# Nanobody variants against a Streptomyces monooxygenase family protein

A strand tryptophan, met by several residues of the nanobody's CDR3 loop, marked the binding site on the target, an antibiotic biosynthesis monooxygenase family protein from Streptomyces. All structures and binding effects described here were computed, not measured.

Target sequence: MTDDGITLIDAWEVPEDRIDESLARWRERVGLIHTAPGFRDARLHRGLHPESRLGLVNVAHWDSVEARDEALAHPAFTASAATAAGYATVHGGWYQVAAAFRTERIDAKVDDASIRSPLGIVPLQPFGTYTGSSKRW

Starting nanobody: EVQLVESGGGLVQTGDSLRLSCAASGSIFRIVSMAWFRQAPGKQRELVARVFGSGRTNYADFAKVRFTISRDTAKQTVYLQMSSLRPEDTAVYYCAVFYNIDDYWGQGTQVTVSS

Residues are numbered sequentially along each chain, not by an antibody scheme. Mutations refer to the binder, and each trial was compared with the parent, the best design up to that point.

1. With p.Arg56Tyr + p.Tyr99Phe, predicted binding was weaker. Binder Arg56 had formed a salt bridge with target Glu70, while binder Tyr99 lay against target Trp12. The variant could not be placed reliably, but losing the charge, the hydroxyl or both may have mattered.

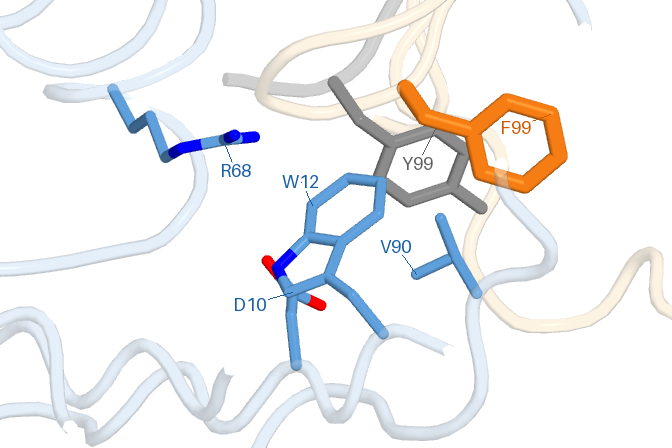
The p.Tyr99Phe mutation, with the old side chain gray, the new one orange, and target Asp10, Trp12, Arg68 and Val90 blue. Each close-up shows one of several predicted models, with close polar atoms joined by dashes; the text follows the consensus of the predictions, so the two can differ.

2. The CDR2 mutation p.Phe52Asn left predicted binding about the same and was not retained. Asparagine kept the ring's contact with target Asp69 but not with Ala73. Among other shifts, binder Ser33 gained a hydrogen bond to target Asp69 and binder Arg50 lost one to target Thr78, so gains may have offset losses.

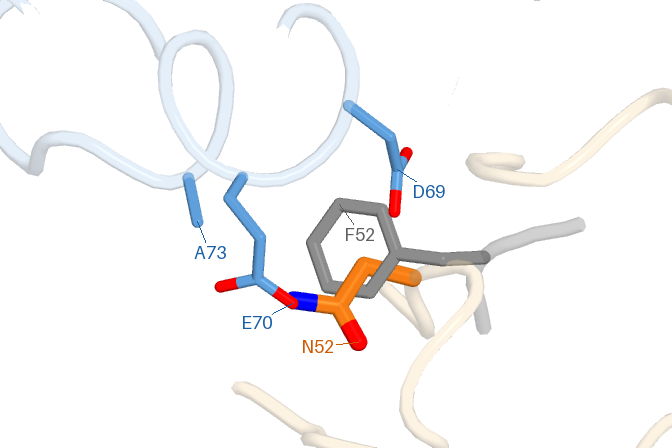
The p.Phe52Asn mutation beside target Asp69, Glu70 and Ala73.

3. The CDR3 pair p.Tyr99Glu + p.Ile101Tyr underperformed in silico. Both original residues had touched target Trp12, and the isoleucine also reached target Ser22, Trp26 and Leu44. No dependable complex emerged; a carboxylate or a bulkier ring may have suited this largely nonpolar patch poorly.

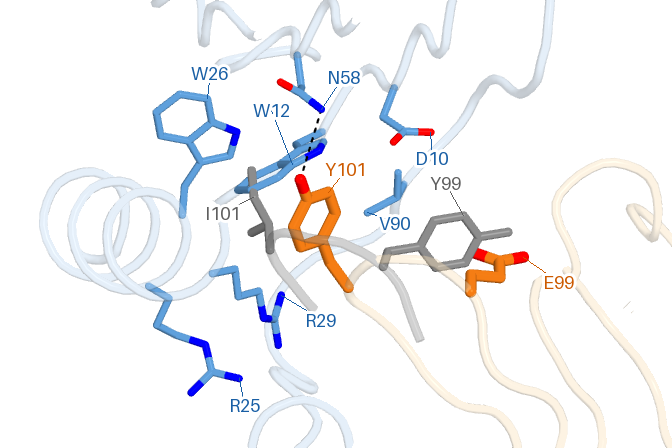
The p.Tyr99Glu + p.Ile101Tyr pair near target Asp10, Trp12 and Trp26.

4. On its own, p.Phe52Tyr was predicted to impair binding. The phenylalanine had rested on target Asp69 and Ala73. The new geometry was uncertain, but since the smaller asparagine was tolerated, the added hydroxyl may have lacked room.

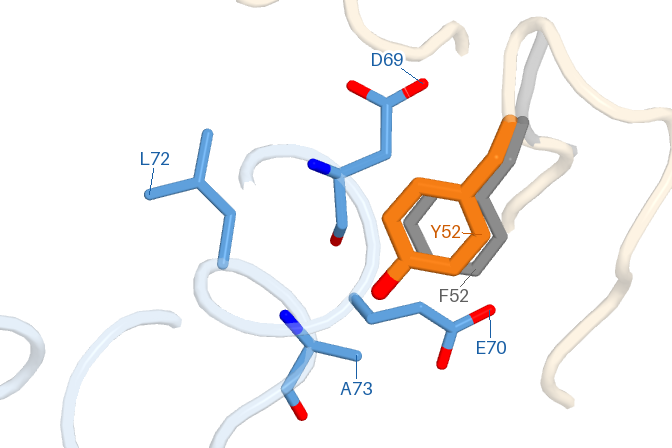
The p.Phe52Tyr variant overlaid on the parent's pose, with target Asp69, Leu72 and Ala73.

5. The calculation disfavored p.Phe52Tyr + p.Ser54Gly. Binder Ser54 had only grazed target Glu66, and the variant had no well-defined placement. Any flexibility that glycine lent CDR2 did not rescue the tyrosine.

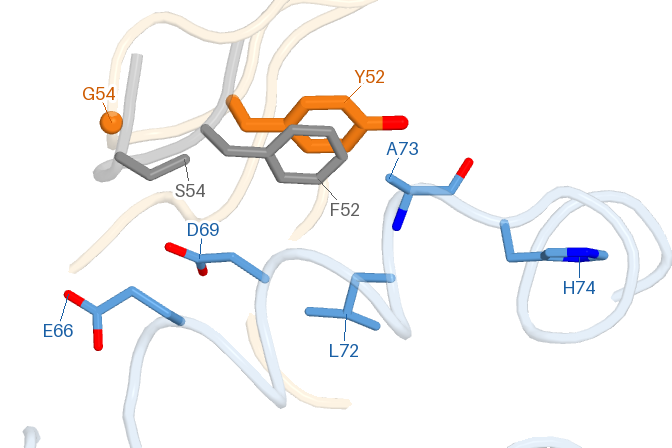
The p.Phe52Tyr + p.Ser54Gly pair near target Glu66, Asp69 and Ala73.

6. Expected affinity was essentially unchanged by p.Ser54Thr. Threonine sat against target Glu66 and Asp69 and hydrogen-bonded to the latter through its backbone. Although it touched more than serine had, this brought no clear advantage, and the parent was kept.

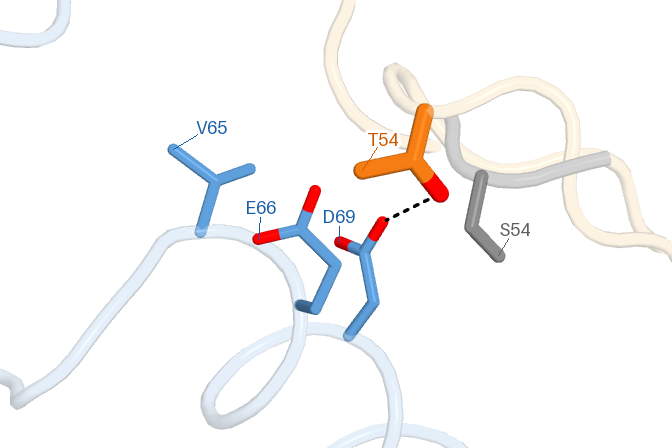
The p.Ser54Thr mutation beside target Val65, Glu66 and Asp69.

7. Combining p.Tyr99Glu + p.Ile101Phe was expected to reduce affinity. The contacts replacing the parent's packing around target Trp12 and Trp26 could not be established. Comparison with trial 3 suggested that the hydroxyl at binder position 101 had not been the sole problem.

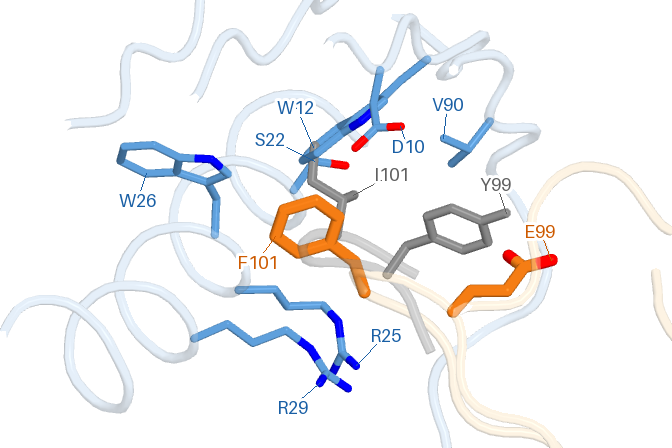
The p.Tyr99Glu + p.Ile101Phe pair near target Trp12, Ser22 and Trp26.

8. Predicted binding was weaker for p.Arg56Ile + p.Tyr104Glu. The first mutation removed the partner of target Glu70. The second removed a CDR3 tyrosine that touched target Val90 and hydrogen-bonded to the backbone there and at Ala88. Without a trustworthy model, either loss remained a plausible cause.

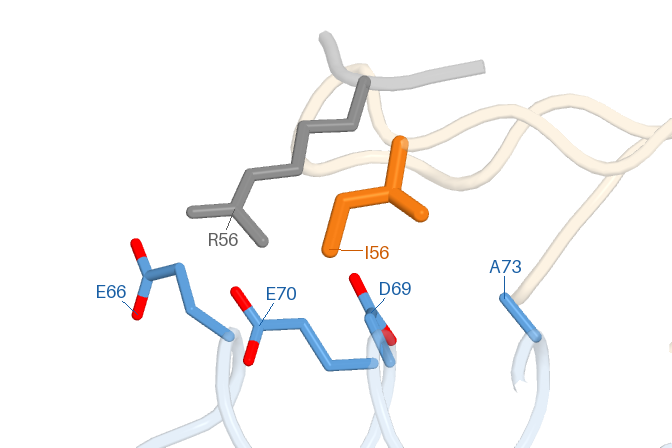
The p.Arg56Ile mutation beside target Glu66, Asp69 and Glu70.

9. The variant p.Tyr99Asp + p.Ile101Phe was disfavored by the calculation. Like glutamate, aspartate replaced a ring lying on target Trp12 with a negative charge, and the binding mode was unresolved. Its effect could not be separated from that of the accompanying phenylalanine.

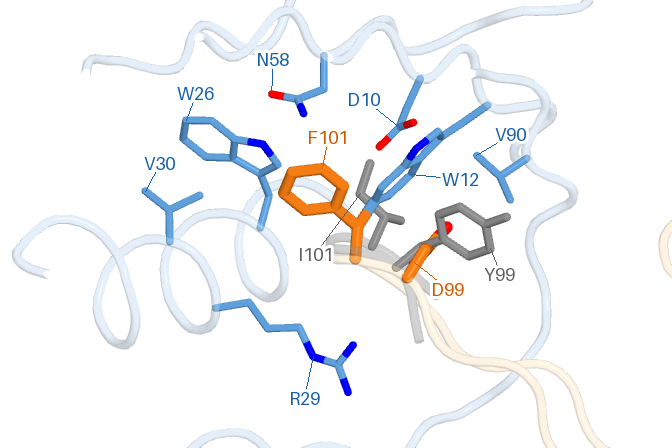
The p.Tyr99Asp + p.Ile101Phe pair near target Asp10, Trp12 and Arg29.

10. Together, p.Phe52Lys + p.Arg56Asn were predicted to impair binding. The ring on target Asp69 and Ala73 was removed, along with the salt bridge to target Glu70. Lysine might have seemed a match for this acidic helix, but no credible arrangement was found.

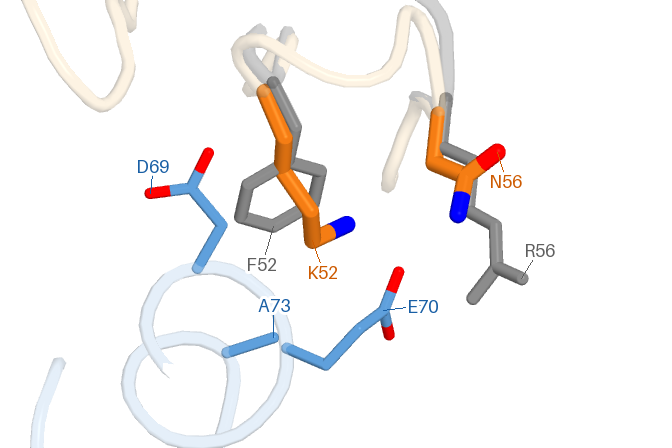
The p.Phe52Lys + p.Arg56Asn variant overlaid on the parent's pose, with target Asp69, Glu70 and Ala73.

11. The CDR1 mutation p.Ser33Asn outperformed the parent in silico and was carried forward. Serine had scarcely reached target Asp69, whereas asparagine hydrogen-bonded to it, probably because its amide extended farther. Elsewhere, binder Asp103 gained a salt bridge with target Arg25.

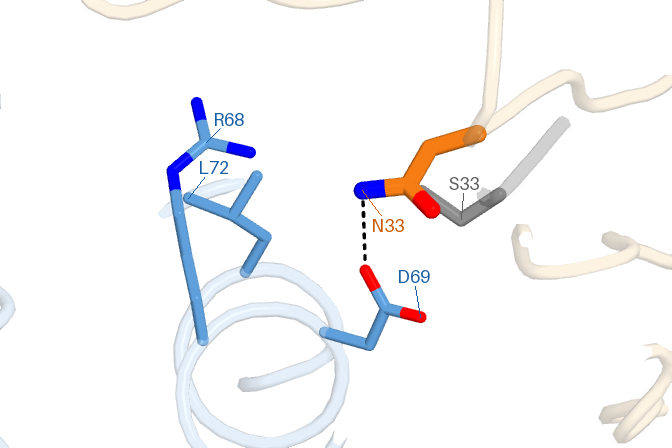
The p.Ser33Asn mutation beside target Arg68, Asp69 and Leu72.

12. Introducing p.Ile101Phe + p.Asp102Phe was expected to reduce affinity. Both rings found packing partners, including target Trp12, but the hydrogen bonds from binder Asp102 to the target backbone at Gly86, Tyr87 and Ala88 disappeared. So did those from the binder backbone to target Arg25 and Arg29. Nonpolar contact apparently could not replace this polar network.

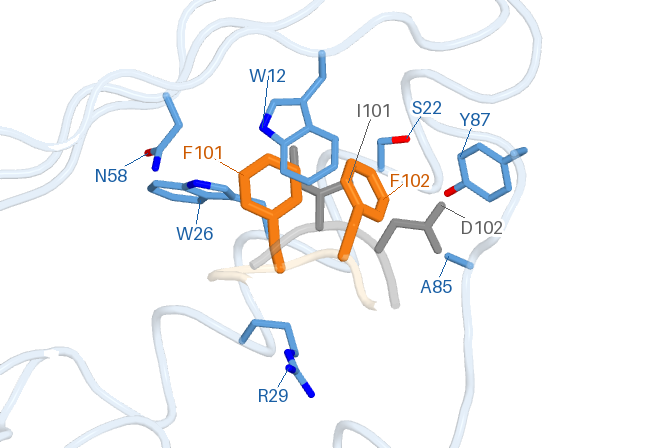
The p.Ile101Phe + p.Asp102Phe pair near target Trp12, Trp26 and Tyr87.

13. With p.Asp102Phe + p.Asp103Pro, predicted binding was far weaker. Binder Asp103 had paired with target Arg25 and Arg29 and bonded to the target backbone at Ala82 and Gly86. No reliable structure resulted, but removing both carboxylates probably undid the hold on that loop, and proline also lacks a backbone NH to donate.

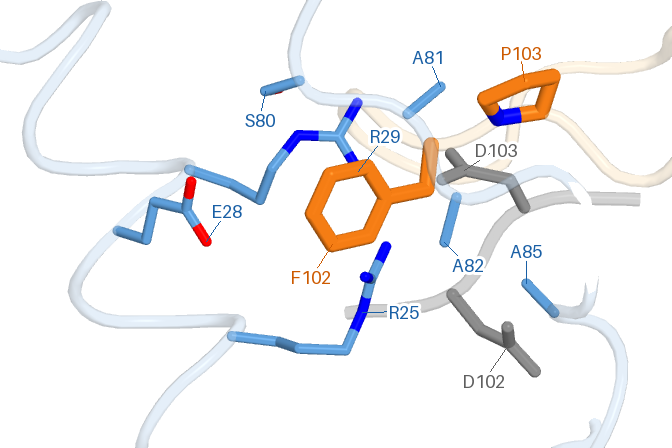
The p.Asp102Phe + p.Asp103Pro variant overlaid on the parent's pose, with target Arg25, Arg29 and Ala82.

14. The CDR3 pair p.Phe98Ile + p.Asn100Tyr was predicted to improve binding and entered the parent. Where asparagine had touched target Trp26, tyrosine lay among target Leu8, Trp12, Val30 and Phe77 and hydrogen-bonded to Arg68. Isoleucine kept contact with target Ala81 and exchanged Thr78 for Phe77. Binder Ile28 and Ile31 gained contacts, while binder Gly53, Tyr99 and Asp102 lost some. Filling a hydrophobic pocket with tyrosine was a plausible explanation, though neither mutation was tested alone.

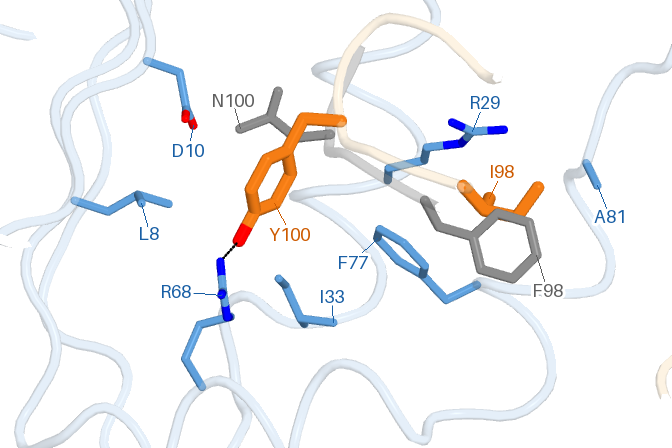
The p.Phe98Ile + p.Asn100Tyr pair near target Leu8, Arg68, Phe77 and Ala81.

15. The calculation strongly disfavored p.Arg56Asn + p.Asp103Trp. Neutral side chains replaced the salt-bridge partners of target Glu70 and Arg29, and the nanobody's position became uncertain. Lost charge pairing, perhaps compounded by tryptophan's bulk, was the likely cause.

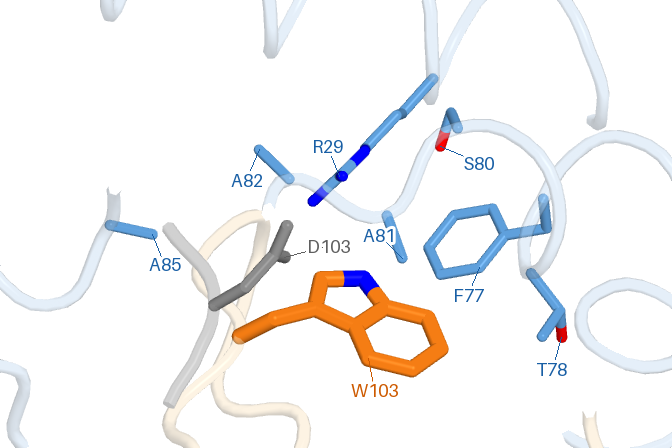
The p.Asp103Trp mutation overlaid on the parent's pose, with target Arg29, Ala81 and Ala82.

16. The variant p.Ser54Asn + p.Ile98Lys underperformed by a wide margin in silico. In this parent, binder Ser54 hydrogen-bonded to target Asp69, and binder Ile98 rested on target Phe77 and Ala81. Burying a lysine there may have been costly, although no firm model emerged and the asparagine could have contributed.

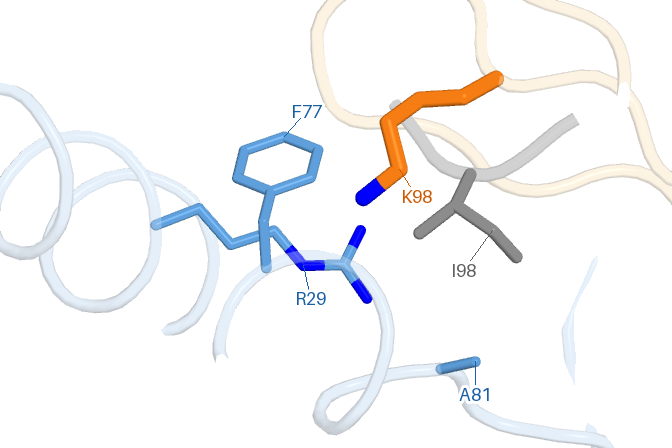
The p.Ile98Lys mutation overlaid on the parent's pose, with target Arg29, Phe77 and Ala81.

17. Alone, p.Ile101Trp was expected to reduce affinity sharply. Isoleucine had fitted between target Trp12, Ser22 and Trp26, with its backbone bonded to target Arg25 and Tyr87. The new contacts were indeterminate, but the indole was probably too large, consistent with the earlier aromatic replacements.

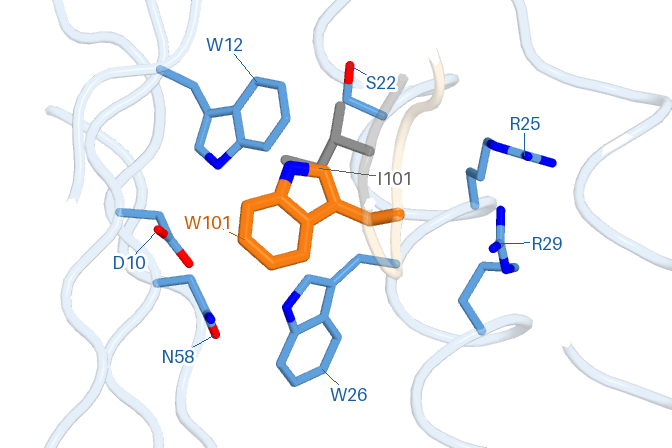
The p.Ile101Trp mutation beside target Trp12, Ser22 and Trp26.

18. For p.Gly53Ser + p.Ile98Leu, predicted binding was stronger, and both mutations were kept. Serine hydrogen-bonded to target Asp69, which glycine had only brushed in the parent, while leucine traded target Phe77 for Thr78 and retained Ala81. Binder Asn33 and Phe52 added contacts with the acidic helix, whereas binder Leu47, Arg50 and Tyr99 lost some of theirs. Closer engagement of that helix may have helped, but the mutations' shares were not separated.

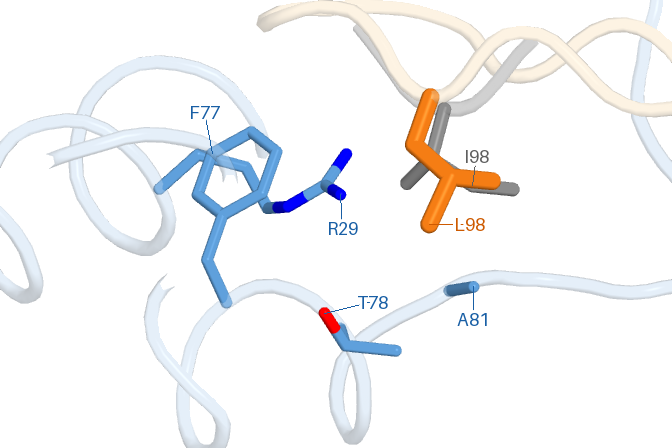
The p.Ile98Leu mutation beside target Phe77, Thr78 and Ala81.

The best design came from trial 18 and differed from the start by p.Ser33Asn + p.Gly53Ser + p.Phe98Leu + p.Asn100Tyr. Its predicted binding was far stronger than the starting nanobody's, and its interface was modelled with confidence.

Final nanobody: EVQLVESGGGLVQTGDSLRLSCAASGSIFRIVNMAWFRQAPGKQRELVARVFSSGRTNYADFAKVRFTISRDTAKQTVYLQMSSLRPEDTAVYYCAVLYYIDDYWGQGTQVTVSS

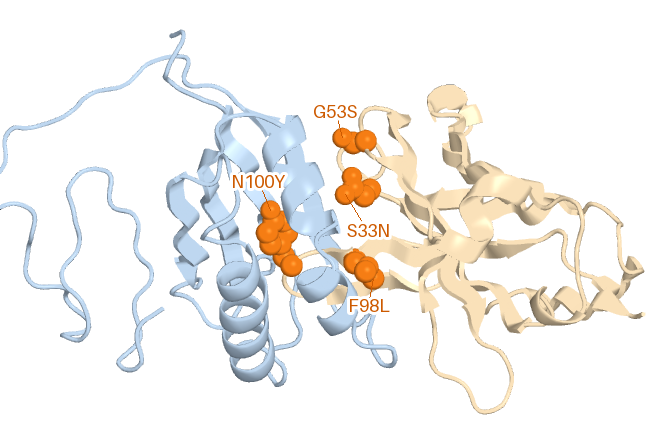
The final complex, with the target pale blue, the binder pale orange and side chains that differ from the start as orange spheres.

Overall, the predictions favored a CDR3 with a hydrophobic stretch followed by an acidic one. Binder Leu98 covered target Thr78 and Ala81, while binder Tyr99, Tyr100 and a compact, aliphatic Ile101 gathered around target Trp12. Binder Asp102 and Tyr104 bonded to the backbone of the target loop around Ala88, and binder Asp103 paired with target Arg25 and Arg29. Along the acidic helix, the preference was for small hydrogen-bonding side chains at binder positions 33 and 53, facing target Asp69, and for binder Arg56 opposite target Glu70.

In the binder, the clearest substitutions to avoid were tryptophan at 101 and tyrosine at 52. The predictions also disfavored other aromatics at 101, acids at 99, lysine at 98 and the replacements tried for Arg56, Asp102, Asp103 and Tyr104, although that evidence came only from paired mutations.